Interviewer: The target is a DDE-type integrase/transposase/recombinase from Apilactobacillus micheneri.

Target sequence: VLNGNFKSQHFGHKITTDVSEFRYGHNLINQKVYLSPVMDLYSDQIIAYNISSHPTVKFTLVALNKALSIISSKEIQTIVHSDQGIQYQSHEWVNTIKSYN

Starting minibinder: RRWSRKTFRQVAEILTDVFSEAGFDFEFTEEAIEELDDDSYRLGDRLAELAVRRGYSSEEISARLRRALQ

The predicted pose of the binder on its target:
């Protein structure tokens, strides 16, 4: 059995995010679209996202702030899960999460 | 990682909206979305292929997408 602590029990309790890359042509440098979705594990829904041709830390922070603003119950501590990507280890990313908890 | 069918359809909808904002007036049928369920990496290429079938060149597609994503 999967540990029940890893499954979200309420909207906004556990969210996950990554950066997805979508090619749309043969120029693999210039013909890509990047998606930074934030997904709520209880509802299995993308609750916020950002789209860009430039996958910067700022690009991901826009999506994260949108998601956390929607969740914005100061009574709920939100767990943010991501892979080990450089953008998720930045001071800006970590401080943004801290500012909502 | 693989998205659930629900999440994948949301992503397909998002990317379709990006193309719409770039000026591509087409819509996916439910059948076309189902054909994309297993190939998330190719989703952008599949949308661009549909625009090519509507008569847009690859250069036009790229130029419009970049303008829309500024």
């Amino acid at each position: 059995v999967l540990n029940g602590n890893f499954k979200s029990q309420h909207f906004g309790h556990k969210i996950t995010t990554d950066v997805s890359e979508f090619r749309y042509g043969h120029n693999l440098i210039n013909q890509k679209v990047y998606l930074s979705p934030v997904m709520d594990l209880y509802s299995d829904q993308i609750i916020a996202y950002n789209i860009s041709s430039h996958p910067t830390v700022k690009f991901t922070l826009v999506a994260l702030n949108k998601a956390l603003s929607i969740i914005s119950s100061k009574e709920i501590q939100t767990i943010v899960h991501s892979d080990q990507g450089i953008q998720y280890q930045s001071h800006e990313w970590v401080n943004t999460i801290k500012s909502y908890n | 990682r693989r998205w659930s069918r629900k999440t994948f359809r949301q992503v397909a909808e998002i990317l379709t909206d990006v193309f719409s904002e770039a000026g591509f007036d087409f819509e996916f049928t439910e059948e076309a979305i189902e054909e994309l369920d297993d190939d998330s990496y190719r989703l952008g290429d599949r949308l661009a292929e549909l625009a090519v079938r509507r008569g847009y060149s690859s250069e036009e597609i790229s130029a419009r997408l970049r303008r829309a994503l500024q």

Designer: Every structure and outcome here is a prediction, with no measurement behind it.

Interviewer: The first trial changes the binder's Ile14 to Ala and Asp45 to Glu. Is predicted binding diminished?

Designer: No, it is enhanced, and both edits carry forward. In helix 1, Ala14 keeps the target's Tyr49 but lets go of Ile46 and Ile51. In helix 3, Glu45 keeps the backbone hydrogen bond to target Arg23, losing the salt bridge to it and the contacts with Tyr24 and Gly25. Binder Arg1 gains a salt bridge to target Asp18, but the contacts don't readily explain the improvement.

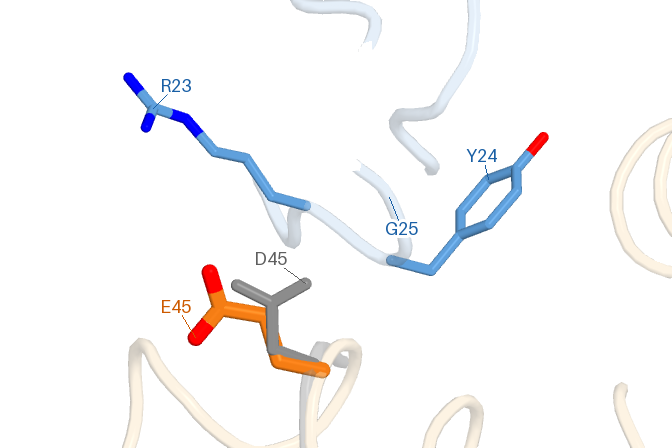
Asp45 to Glu beside target Arg23, Tyr24 and Gly25, with the old side chain gray, the new one orange and target residues blue. The close-ups each come from a single predicted structure, whose polar contacts are dashed; the text goes by what most predictions agree on, which may be fewer bonds.

Interviewer: Is Arg1 to Pro with Ser4 to Asn worth pursuing?

Designer: Not for binding, which is predicted to be about the same, so neither is kept. In this opening loop, Pro1 gives up the salt bridge to target Asp18, while Asn4 hydrogen bonds to target Asp44, which serine only grazed. Binder Trp3 moves from the target's Ser20 and Phe22 to Leu35. The gains and losses may cancel.

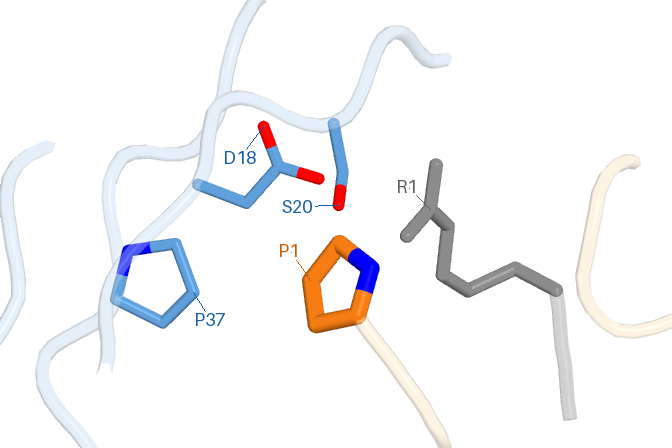
Arg1 to Pro near target Asp18, Ser20 and Pro37, with the old binder laid onto the new pose.

Interviewer: Do Arg1 to Gln and Ala48 to Gln make the binder stickier?

Designer: No, it is predicted to be far less sticky. Gln1 loses the salt bridge. In helix 3, Gln48 trades alanine's contact with target Tyr24 for a hydrogen bond to the Gly25 backbone, and the binder settles differently. Since losing Arg1 was tolerated before, I suspect the longer side chain at 48.

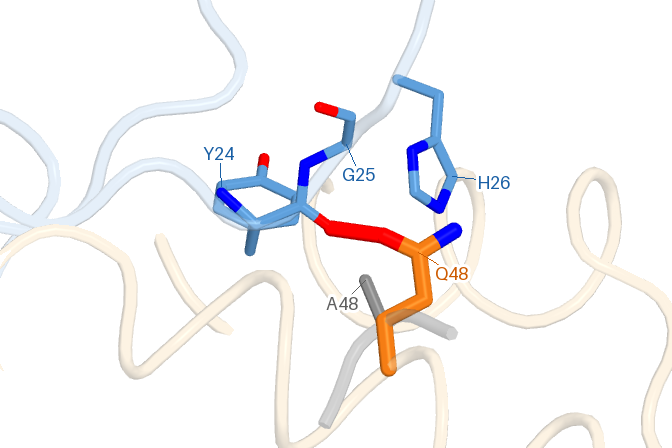
Ala48 to Gln beside target Tyr24, Gly25 and His26.

Interviewer: How would you classify the effect of Val11 to Ile with Leu65 to Phe?

Designer: Predicted binding is greatly decreased, and the binder has no reliable placement. Val11 in helix 1 rests against the target's Phe22 and Leu35, and Leu65 in helix 4 against Tyr24. Both edits add bulk where there may be little room.

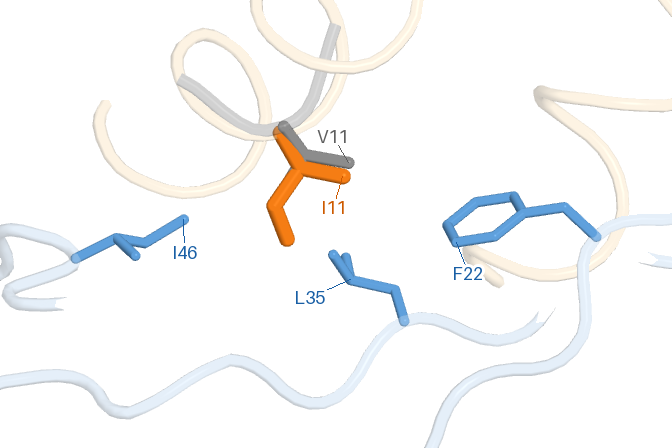
Val11 to Ile near target Phe22, Leu35 and Ile46.

Interviewer: Does Ser58 to Asn with Ile61 to Tyr diminish binding?

Designer: Yes, sharply, in the prediction. In the best design so far, these helix 4 residues hydrogen bond to target Gln31 and touch target Tyr24, respectively. Larger replacements might crowd that patch, but the variant's position is too uncertain to say.

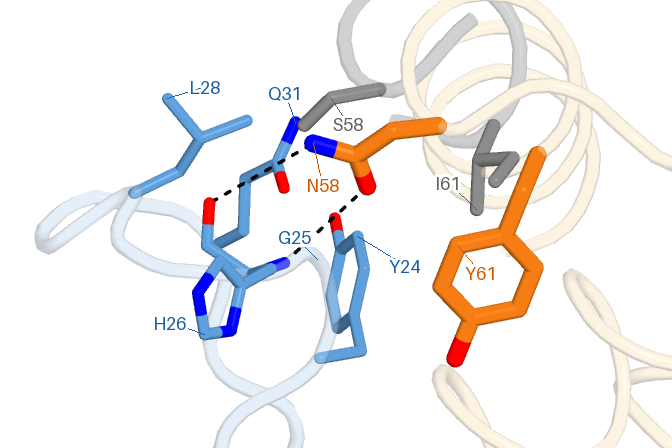
Ser58 to Asn and Ile61 to Tyr near target Tyr24, Leu28 and Gln31.

Interviewer: Are Gln10 to Asp and Leu43 to Met worth pursuing?

Designer: No, the variant is expected to bind much worse. Met43 in helix 3 still meets target Phe22. Asp10 in helix 1 touches target Ile46 but loses glutamine's hydrogen bond to its backbone, and the binder repositions. Aspartate is shorter and cannot donate a side-chain hydrogen bond, which may matter here.

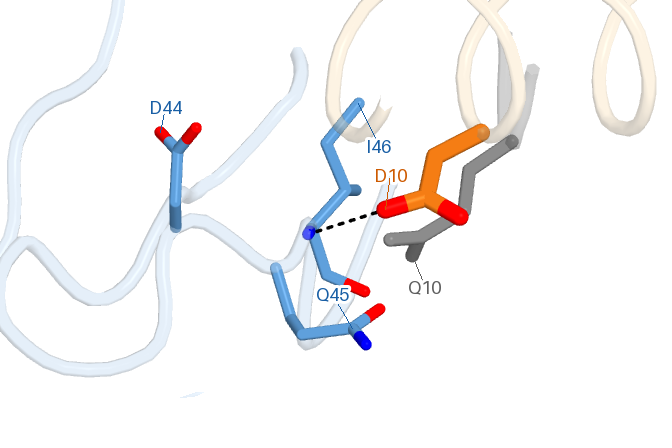
Gln10 to Asp beside target Asp44, Gln45 and Ile46.

Interviewer: Would Lys6 to Arg with Leu15 to Tyr be stickier?

Designer: No, far less sticky by prediction, with no dependable bound arrangement. In helix 1, Lys6 hydrogen bonds to the backbone of target Ser43, and Leu15 lies against target Phe22. Arginine preserves the charge, so I lean toward tyrosine fitting poorly, though the edits aren't separated.

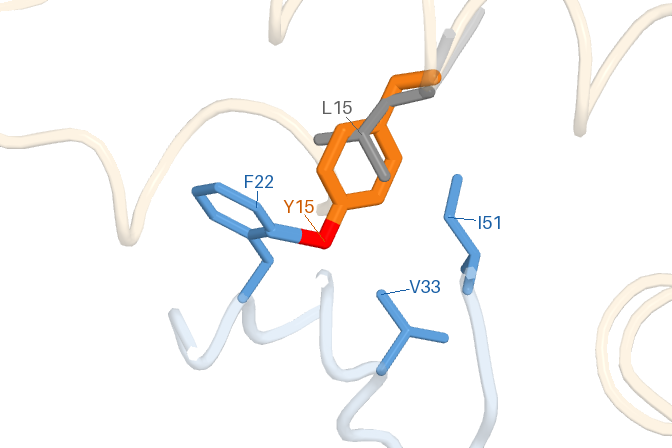
Leu15 to Tyr near target Phe22, Val33 and Ile51.

Interviewer: Take Trp3 to Tyr with Ser62 to Ile. Is binding increased, decreased or unchanged?

Designer: Decreased, by a large predicted margin, and the docking becomes uncertain. Trp3 covers the target's Ser20 and Phe22, while Ser62 in helix 4 touches Tyr24 and hydrogen bonds to Gln31. Tyrosine offers a smaller ring and isoleucine cannot make that bond, so either could be responsible.

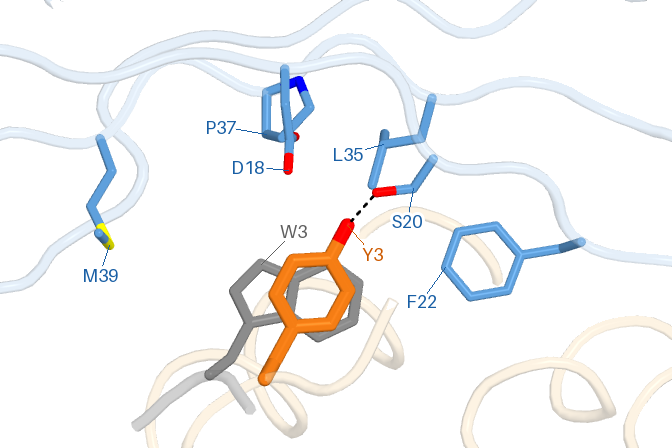
Trp3 to Tyr near target Ser20, Phe22, Leu35 and Met39.

Interviewer: Is binding diminished by Val18 to Phe with Asp25 to Pro?

Designer: No, it is predicted to be greatly enhanced, and this becomes the best design so far. Val18 in helix 1 reached only target Ile51, whereas Phe18 spans Val33 and Ile51, plausibly covering that hydrophobic strand surface better. Binder Leu69 leaves target Val33 and picks up Ser53, and the Arg1 salt bridge disappears. Position 25 has no lasting target contact either way, but proline could stiffen its loop, so the credit can't be assigned.

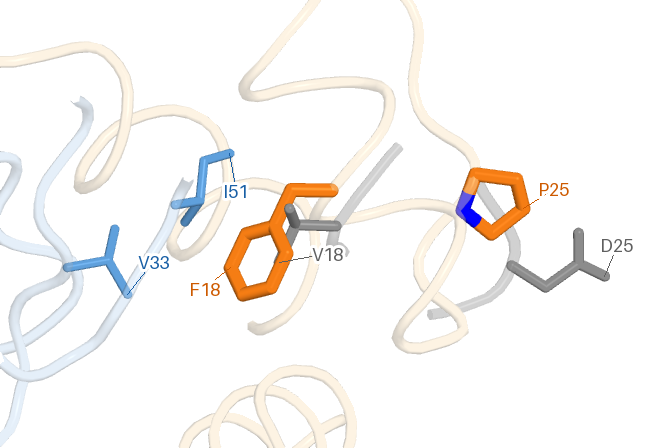
Val18 to Phe and Asp25 to Pro, shown with target Val33 and Ile51.

Interviewer: Is it worth pursuing Glu45 to Arg with Ala48 to Lys?

Designer: No, modelled binding is much worse. Arg45 keeps the backbone bond to target Arg23 but no longer nestles against it, while Lys48 still touches target Tyr24. Adding positive charges near a target arginine probably causes repulsion.

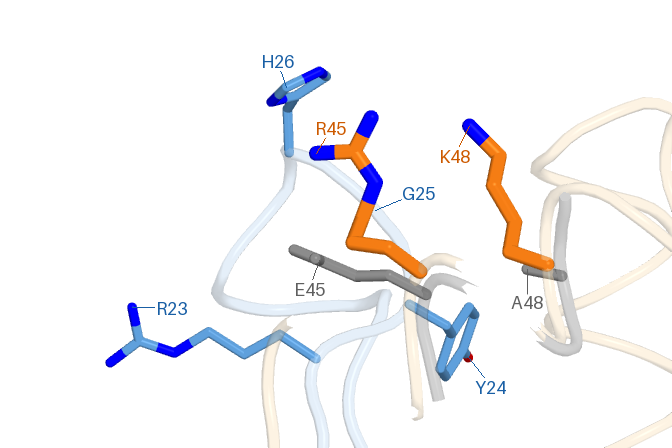
Glu45 to Arg and Ala48 to Lys beside target Arg23, Tyr24, Gly25 and His26.

Interviewer: Do Phe18 to Tyr and Glu45 to Asp make it stickier?

Designer: No, it should be far less sticky, going by the prediction. Tyr18 retains the target's Val33 and Ile51, but Asp45 only brushes target Arg23, without the backbone bond. That points toward position 45, although aspartate did make this bond in the starting design, so context seems to matter.

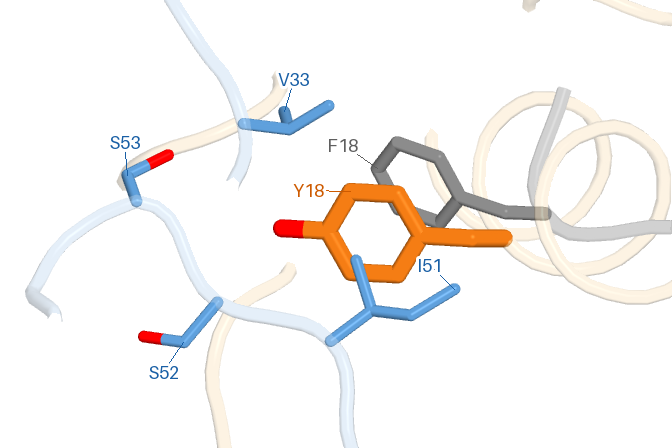
Phe18 to Tyr beside target Val33, Ile51, Ser52 and Ser53.

Interviewer: How do you classify Arg2 to Asn with Ser62 to Arg?

Designer: As a large predicted decrease, with no trustworthy complex. In the best design so far, Arg2 in the opening loop hydrogen bonds to target Ser20, and Ser62 to target Gln31. Asparagine may fall short and arginine may be too big. Both larger replacements at 62 have fared badly, though neither came alone.

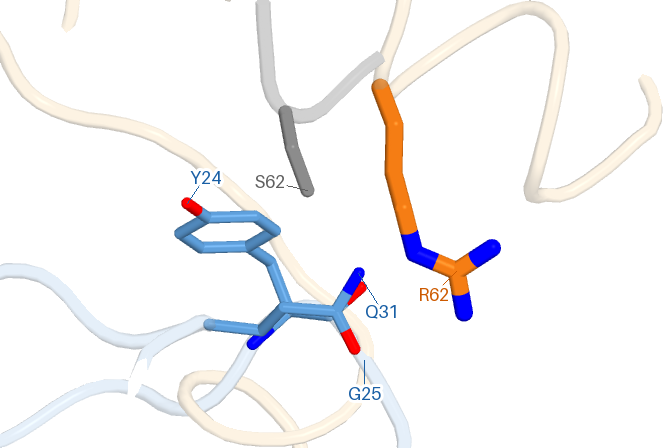
Ser62 to Arg near target Tyr24, Gly25 and Gln31, with the variant laid onto the earlier design's pose.

Interviewer: With Phe18 to Ile and Phe19 to Leu, is binding diminished?

Designer: Yes, heavily, in a prediction that can't place the binder with confidence. Isoleucine may cover the target's Val33 and Ile51 less well than a ring does. Phe19, also in helix 1, only skims target Tyr24, so it might matter more to the binder's own fold.

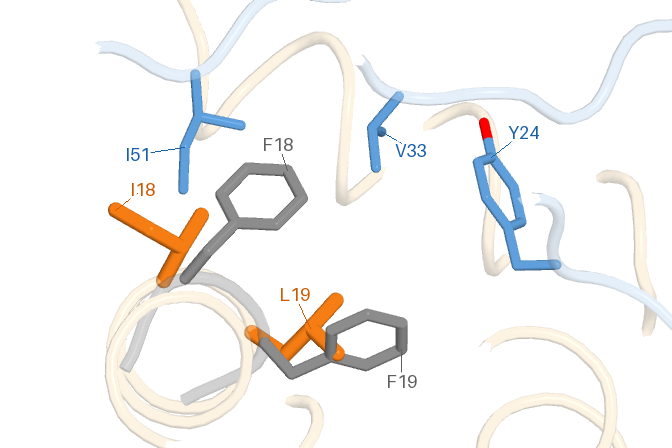
Phe18 to Ile and Phe19 to Leu near target Tyr24, Val33 and Ile51.

Interviewer: Is Lys6 to Ile with Ala14 to Val worth pursuing?

Designer: No, it is computed to bind much worse. Val14 still touches target Tyr49, but Ile6 loses lysine's hold on the target's Ser43 and Asp44. Nearby, binder Trp3 comes off target Ser20 and Phe22, and binder Thr7 loses its bond to the Asp44 backbone. Lysine may help anchor this whole end.

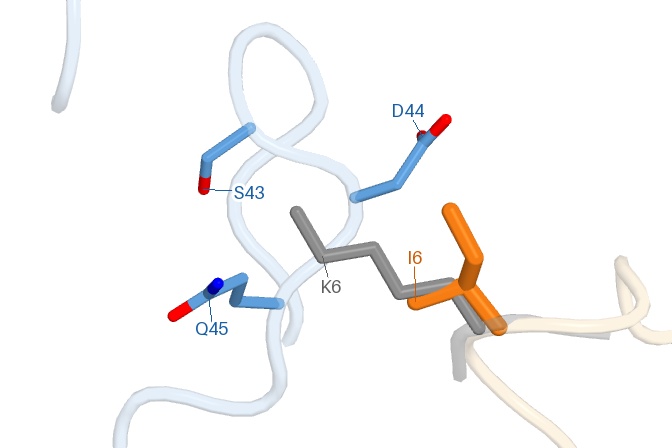
Lys6 to Ile beside target Ser43, Asp44 and Gln45.

Interviewer: Is the binder stickier with Val11 to Leu and Phe19 to Leu?

Designer: No, the prediction is far less sticky, with no clear binding position. Leu11 may overfill valine's space against target Phe22 and Leu35, as isoleucine may have. But Leu19 also appeared in an earlier poor variant, so either edit could explain it.

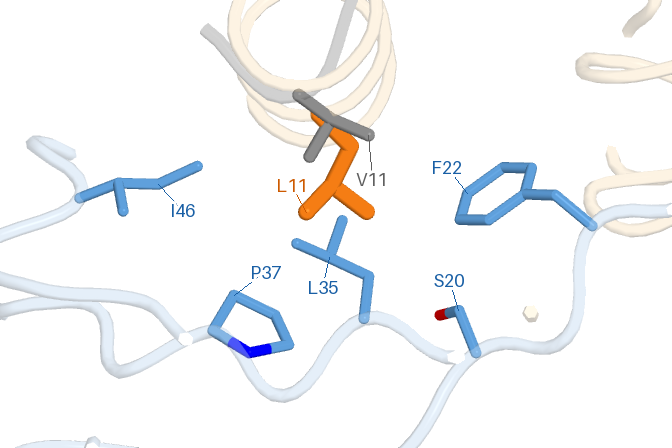
Val11 to Leu near target Phe22, Leu35 and Ile46.

Interviewer: Do Leu15 to Met and Phe18 to Tyr leave binding increased, decreased or unchanged?

Designer: Roughly unchanged in the prediction, so the best design so far stays. Flexible Met15 keeps target Phe22, and Tyr18 keeps target Val33 and Ile51. Tyrosine seems tolerated, which strengthens the suspicion that Asp45 caused the earlier drop.

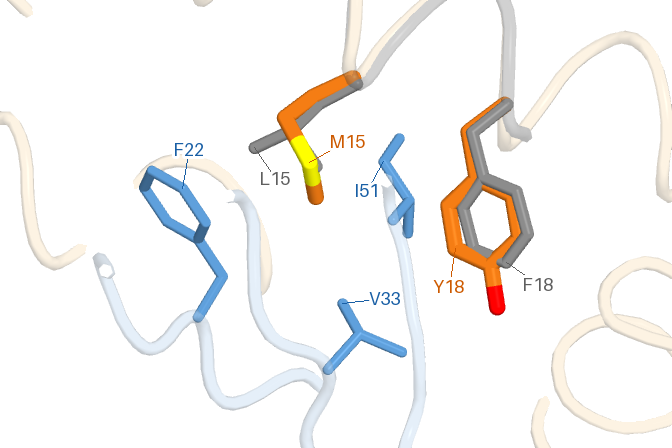
Leu15 to Met and Phe18 to Tyr beside target Phe22, Val33 and Ile51.

Interviewer: Do Ala14 to Asp and Leu15 to Ile diminish binding?

Designer: Yes, predicted binding falls steeply and no convincing complex forms. Aspartate brings charge to where alanine meets target Tyr49, and isoleucine branches nearer the backbone than the leucine facing target Phe22. Either might spoil the fit.

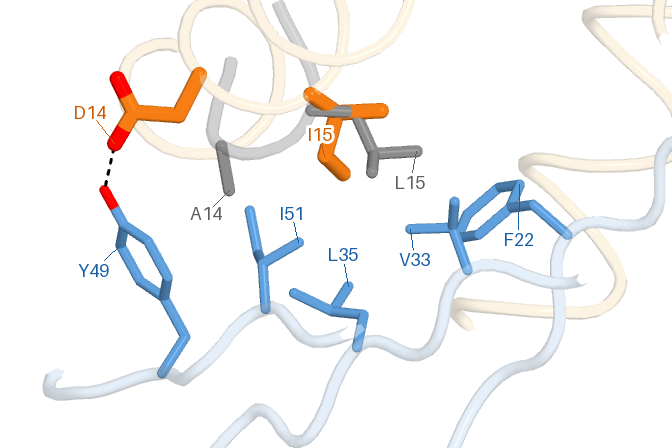
Ala14 to Asp and Leu15 to Ile near target Phe22, Tyr49 and Ile51.

Interviewer: Is Ala14 to Glu with Leu15 to Phe worth pursuing?

Designer: No, it is predicted to bind far worse, again without a reliable placement. Burying an acid near target Tyr49 is probably costly, and a rigid ring may crowd target Phe22. The edits can't be disentangled.

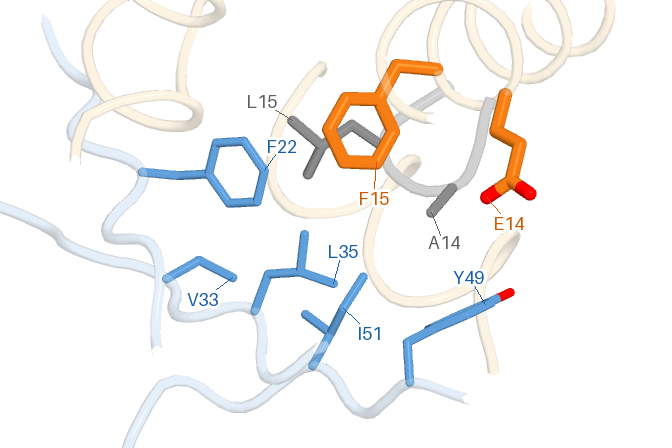
Ala14 to Glu and Leu15 to Phe near target Phe22, Tyr49 and Ile51.

Interviewer: Which design is best overall?

Designer: The one carrying Ile14 to Ala, Val18 to Phe, Asp25 to Pro and Asp45 to Glu. It is predicted to bind far better than the start, with a confidently modelled interface.

Final sequence: RRWSRKTFRQVAEALTDFFSEAGFPFEFTEEAIEELDDDSYRLGERLAELAVRRGYSSEEISARLRRALQ

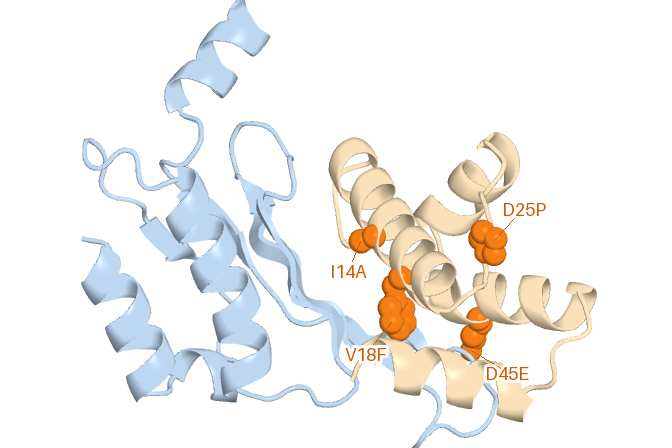
The final complex, with the target pale blue, the binder pale orange and side chains that differ from the start as orange spheres.

Interviewer: What does this target want from a binder?

Designer: The predictions favor well-fitted hydrophobic cover of its strands, with the caveat that every edit came paired. Binder Trp3, Val11, Leu43 and a leucine or methionine at 15 gather around target Phe22. An aromatic ring at 18 spans target Val33 and Ile51, Ala14 meets Tyr49, and Ala48 and Leu65 meet Tyr24.

They also favor polar anchors around that patch. Binder Lys6, Thr7 and Gln10 bond to the backbone of the target's Ser43 to Ile46 loop, Glu45 pairs with the Arg23 backbone, and small serines at 58 and 62 reach Gln31.

The predictions argue against extra bulk at binder positions 11, 48 and 62, rings or early branching at 15, acids at 10 and 14, loss of Phe19, and positive charge facing target Arg23.